The target was a protein-tyrosine-phosphatase from Bacillota.

Target sequence: MKKIVFVCLGNICRSPMAEFVMKDLTNQYEIESRATSNWEHGNPIHQGTQKIFRSHGVPYDASKTSLQISDQDFRTFDLILGMDENNVADLKRMAPPGTEHKIHLFAGESVPDPWYTGDFEETYRRVLAGCQEWLDRLED

Starting minibinder sequence: MKEELRRIFERREAESPGQSVLDMMRDFAQEHPVFYPVAEAVHHALASQGRELDPALQAEIRREFAAATERHLEENFQ

All structures and binding effects described here came from computation, not from measurement.

## Variant 1: L46A

L46A, in the binder's third helix, was predicted to impair binding. It cut a branched hydrophobic side chain to a methyl group. Neither this variant nor the starting design could be placed reliably on the target, so no contact explained the loss.

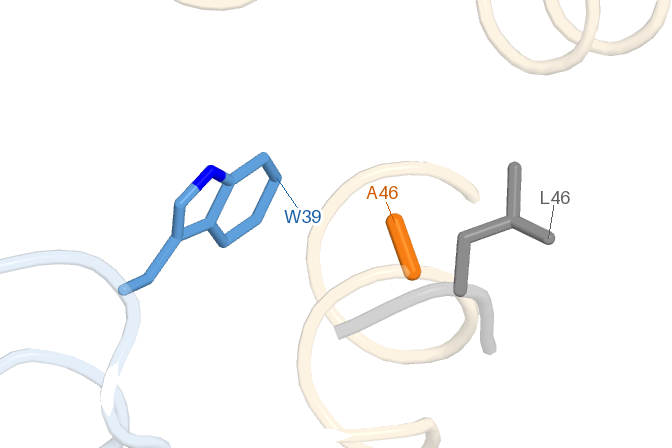
L46A beside target Trp39, with the old side chain gray, the new one orange and the target residue blue. Only one of the repeated predictions is pictured each time, with dashes for its possible hydrogen bonds; the description keeps to bonds found in a majority of the models.

## Variant 2: Q30I/E52D

Together, Q30I/E52D were predicted to destabilize the complex. One swap made a polar site in helix 2 hydrophobic, and the other shortened an acidic loop residue. The binder's position stayed uncertain, and their effects could not be separated.

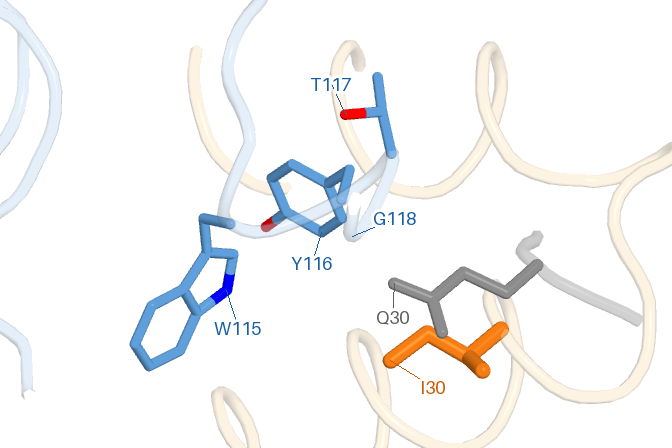
Q30I with target Trp115, Tyr116, Thr117 and Gly118.

## Variant 3: A47L

For A47L, the prediction was impaired binding. Leucine added hydrophobic bulk to helix 3, but no dependable model showed what it met on the target.

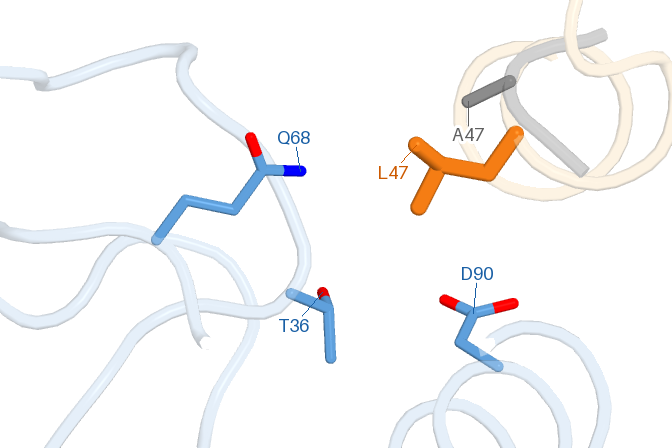
A47L with target Thr36, Gln68 and Asp90, the old binder superimposed on the new pose.

## Variant 4: R51A

The loop swap R51A was predicted to destabilize the complex. It removed a long, positively charged side chain, whose partners, if any, were unresolved.

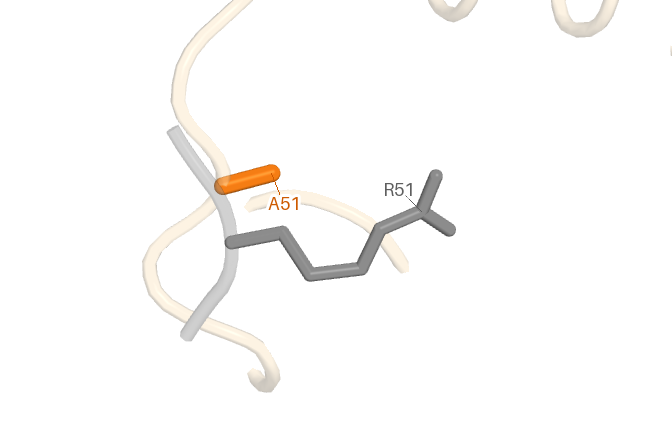
R51A, with the old binder superimposed on the new pose and no target residue near enough to draw.

## Variant 5: A39W

A39W was predicted to impair binding. A large indole ring replaced a methyl group in helix 3, though the docking was too uncertain to attribute the result to crowding.

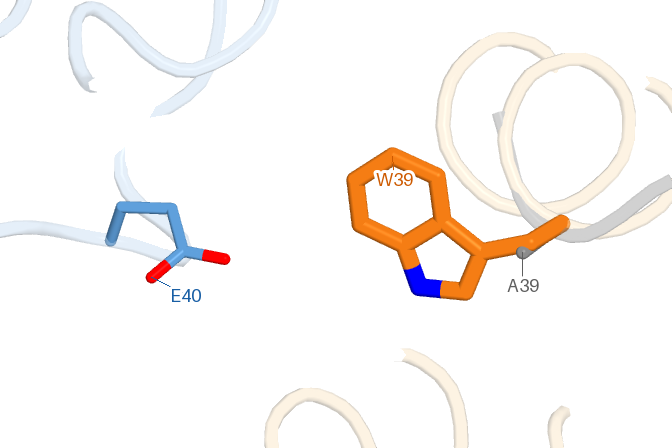
A39W with target Glu40, the old binder superimposed on the new pose.

## Variant 6: Q30R

With Q30R, predicted binding was essentially unchanged. Whereas the contacts of the binder's Gln30 had been undefined, arginine reached from helix 2 to hydrogen-bond with the backbone of target Trp115 and Tyr116. Arginine is a suitable donor for backbone carbonyls, but these bonds brought no clear advantage.

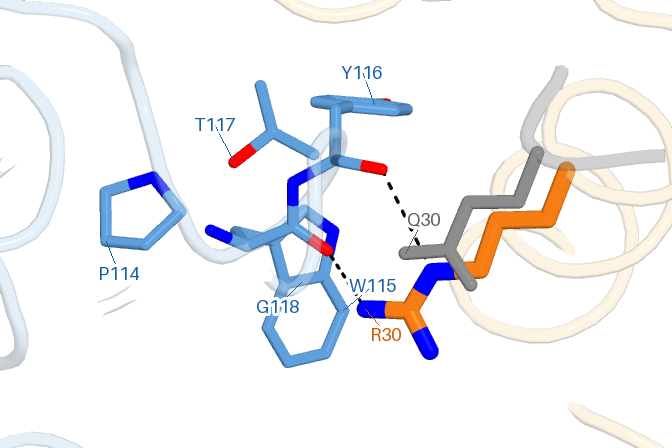
Q30R with target Pro114, Trp115, Tyr116, Thr117 and Gly118.

## Variant 7: D23W

D23W was predicted to leave the complex about as stable as before. Exchanging a small acid in helix 2 for a large aromatic residue did not settle where the binder sat.

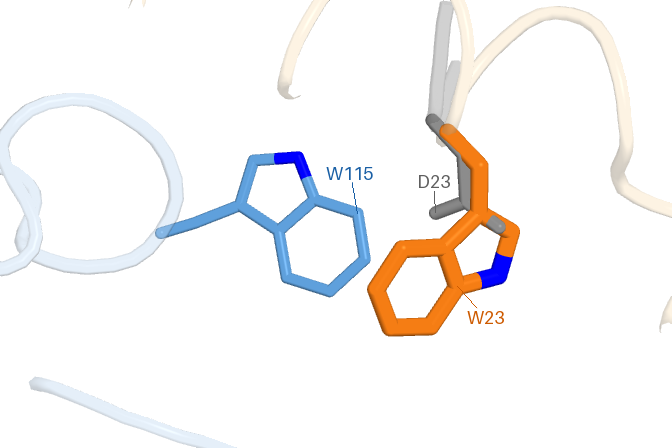
D23W with target Trp115.

## Variant 8: L22F

Introducing L22F was predicted to impair binding. This helix 2 site remained hydrophobic but acquired a larger, rigid ring. Without trustworthy contacts for either residue, the cause remained open.

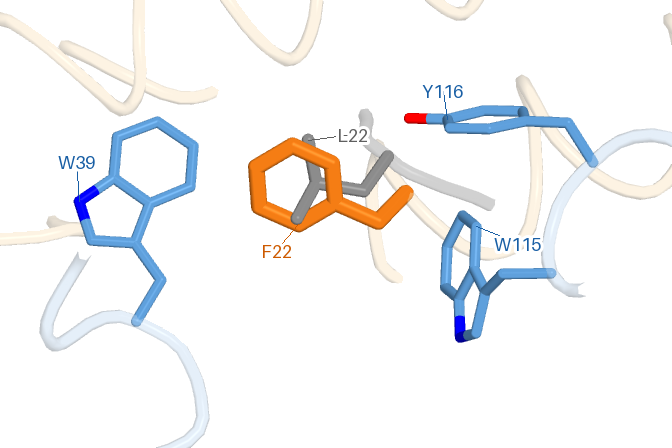
L22F with target Trp39, Trp115 and Tyr116.

## Variant 9: H43Y

H43Y, in helix 3, was predicted to destabilize the complex. Tyrosine is longer than histidine and forms hydrogen bonds with a different geometry, but the models were too uncertain to show whether either difference mattered.

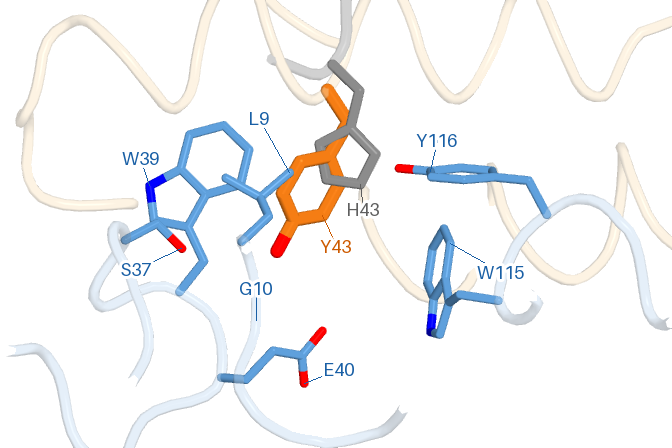
H43Y with target Leu9, Gly10, Ser37, Trp39, Glu40, Trp115 and Tyr116.

## Variant 10: E40A

The swap E40A made little difference to predicted binding. Helix 3 lost a negative charge, and the binder still lacked a well-defined position.

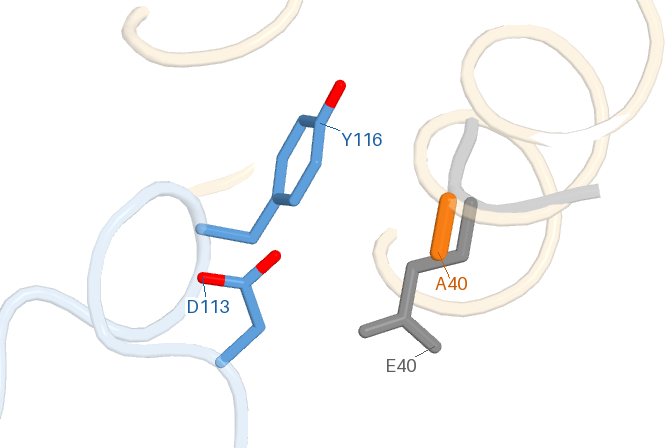
E40A with target Asp113 and Tyr116.

## Variant 11: E52I

E52I was predicted neither to improve nor to impair binding appreciably. The loop glutamate's contacts had been unresolved, and isoleucine found no consistent partner on the target, so its hydrophobic surface apparently went unused. The starting sequence remained the best design so far.

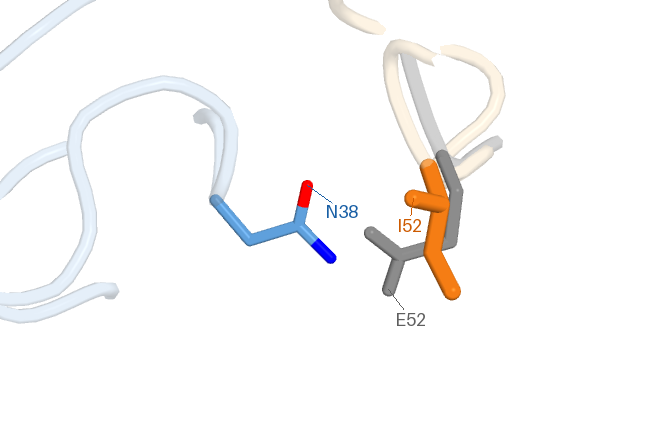
E52I with target Asn38.

## Variant 12: Y36R

Y36R was predicted to improve binding greatly and was carried forward. With tyrosine at this helix 3 site, the binder had no reliable placement; with arginine it did, and the new side chain lay against target Tyr116 and Thr117. Arginine's flexible chain and flat, charged tip may have fitted this aromatic and polar surface better than a rigid ring.

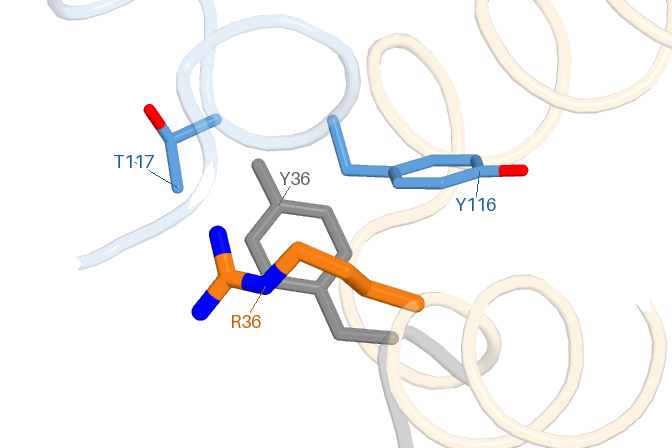
Y36R with target Tyr116 and Thr117.

## Variant 13: R26M

Added to the Y36R design, R26M was predicted to destabilize the complex and was not kept. Both arginine and methionine rested against target Trp115 from helix 2, so the contact itself survived. Losing the attraction between a positive charge and the indole ring was one possible explanation.

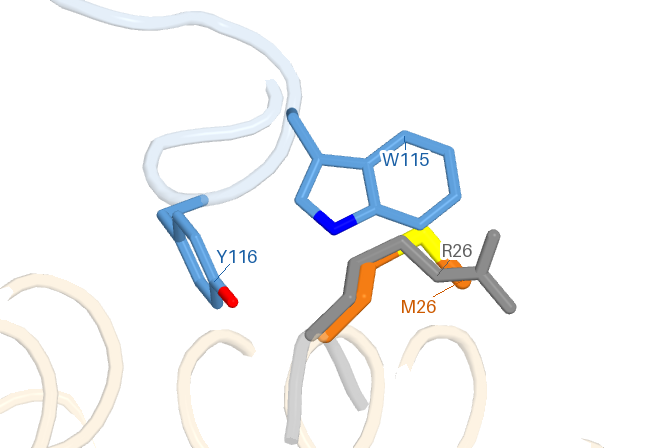
R26M with target Trp115 and Tyr116.

## Variant 14: M1Q/L46A

The pair M1Q/L46A was predicted to stabilize the complex, and both swaps joined Y36R in the best design so far. The binder's first residue made no persistent target contact in either form, while Ala46 in helix 3 touched target Trp39 as leucine had. A smaller residue might have accommodated that ring better once Arg36 was present. However, L46A alone had been unfavorable in the starting design and M1Q was never isolated, so neither could be given the credit.

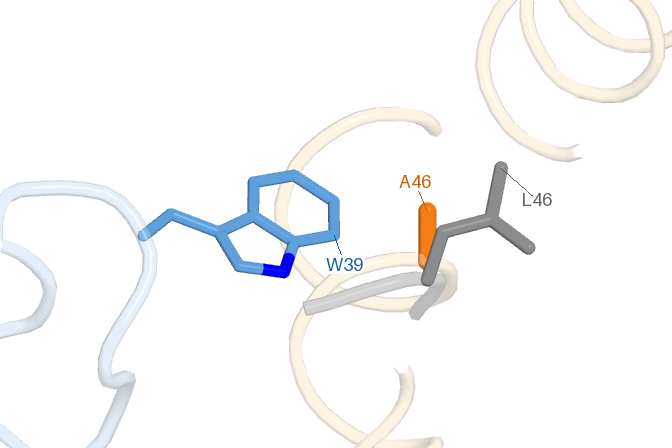
L46A with target Trp39.

## Variant 15: F28L

F28L was predicted to improve binding and was retained. Neither phenylalanine nor leucine at this helix 2 site engaged the target consistently, but the binder's nearby Gln30 gained a contact with target Gly118. The benefit was therefore probably indirect, perhaps arising from a small adjustment in how the helix sat.

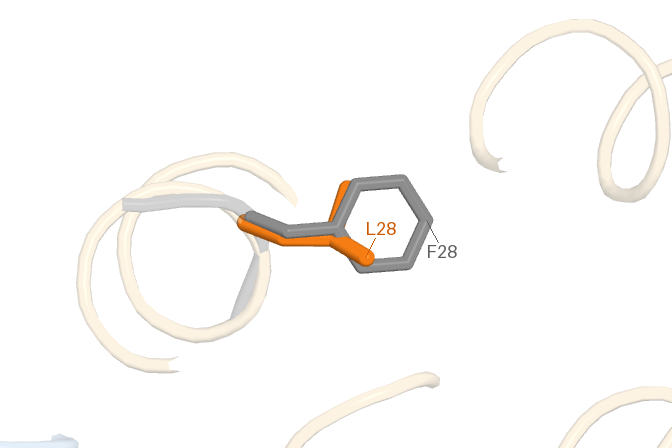
F28L, with no target residue near enough to draw.

## Variant 16: H43F/A47E

H43F/A47E was predicted to impair binding severely and was discarded. In the best design so far, the binder's His43 and Ala47 both pressed against target Leu9 and Trp39, and His43 also lay against and hydrogen-bonded with target Tyr116. After these helix 3 swaps, the binder could no longer be placed reliably. Phenylalanine could not supply that hydrogen bond, and glutamate brought bulk and charge to a hydrophobic patch; either might have been responsible.

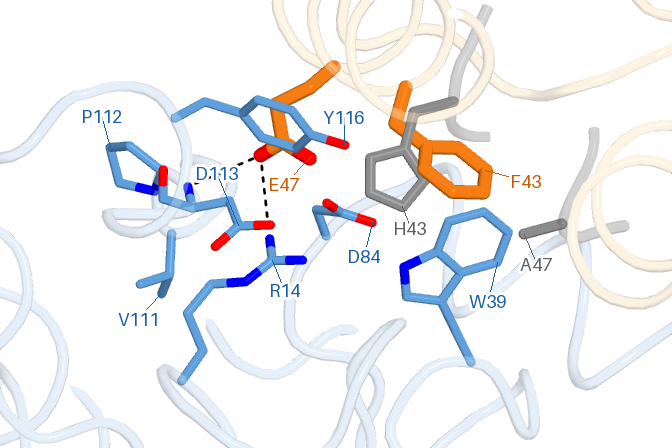
H43F/A47E with target Arg14, Trp39, Asp84, Val111, Pro112, Asp113 and Tyr116.

## Variant 17: H43Y/A47F

At the same positions, H43Y/A47F was predicted to destabilize the complex greatly and was not kept. The defined contacts with target Leu9, Trp39 and Tyr116 again gave way to an uncertain arrangement. As no charge was added, crowding was a plausible cause. This agreed with the losses predicted for H43Y and A47L in the starting design, although it did not identify which swap mattered more.

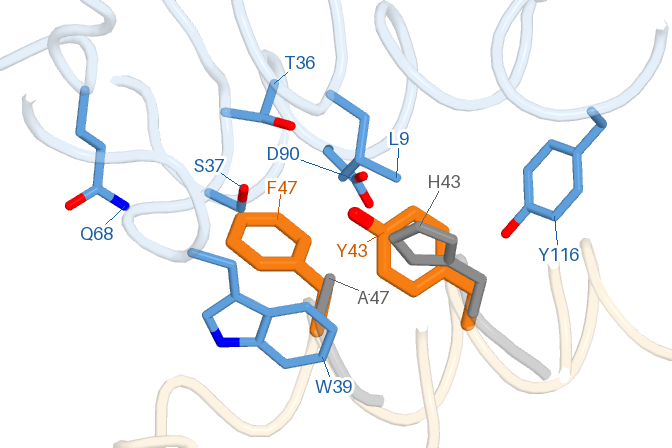
H43Y/A47F with target Leu9, Thr36, Ser37, Trp39, Gln68, Asp90 and Tyr116.

## Variant 18: H44R/R51K

For H44R/R51K, the prediction was impaired binding, and neither swap was retained. The binder's His44, in helix 3, had contacted target Asn86 and Asp90 and hydrogen-bonded to the latter. Arginine kept the Asn86 contact, added a hydrogen bond there and formed a salt bridge with Asp90. In the loop, Lys51 preserved the backbone hydrogen bond to target Trp39. Meanwhile, the binder's Ala47 lost contact with target Leu9, suggesting that the new polar interactions came at the expense of hydrophobic packing, though the two swaps were not tested separately.

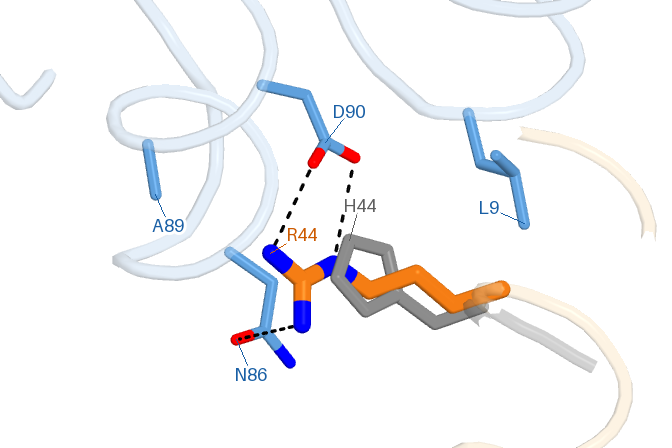
H44R with target Leu9, Asn86, Ala89 and Asp90.

## The final design and the target's preferences

The best design overall was variant 15, carrying M1Q/F28L/Y36R/L46A. It was predicted to bind far better than the starting design, through a well-defined interface.

Final sequence: QKEELRRIFERREAESPGQSVLDMMRDLAQEHPVFRPVAEAVHHAAASQGRELDPALQAEIRREFAAATERHLEENFQ

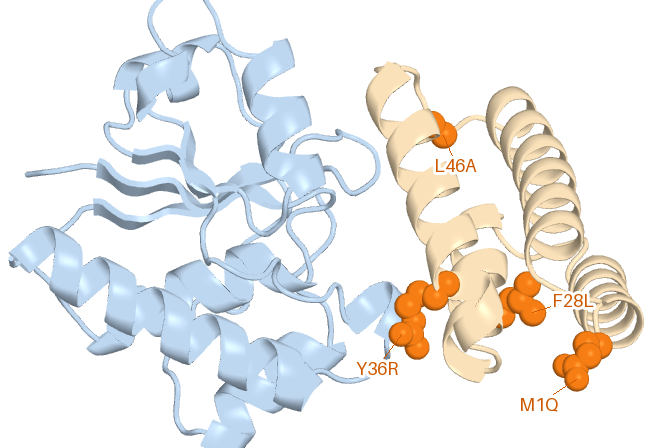
The whole final complex, with the target pale blue, the binder pale orange and the side chains that differ from the start as orange spheres.

The modelled interface centered on two aromatic regions of the target. Target Trp39 was surrounded by the binder's Leu22, His43, Ala46, Ala47, Leu53, Leu57 and Ile61. The target stretch from Trp115 to Gly118 met the binder's Arg26, Ala29, Gln30, Arg36, Ala39, Glu40 and His43, mostly through Tyr116. Hydrogen bonds linked binder Gln30 to the backbone of target Trp115, and binder His43, His44 and Glu52 to target Tyr116, Asp90 and Asn38, respectively. Binder Arg51 added a backbone hydrogen bond with target Trp39.

In a binder, the predictions most clearly favored arginine over tyrosine at position 36, along with arginine at 26 and leucine at 28, behind the interface. They also favored histidine at 43, bridging both aromatic regions, and small side chains at 39 and 47. Support for alanine at 46 and histidine at 44 was less direct, coming from paired swaps. They argued against larger rings at 22 or 43, bulk at 39, bulk or negative charge at 47, and alanine at 51. Overall, they favored a close, largely hydrophobic fit around target Leu9, Trp39 and Tyr116, and additional polar bonds did not by themselves ensure better predicted binding.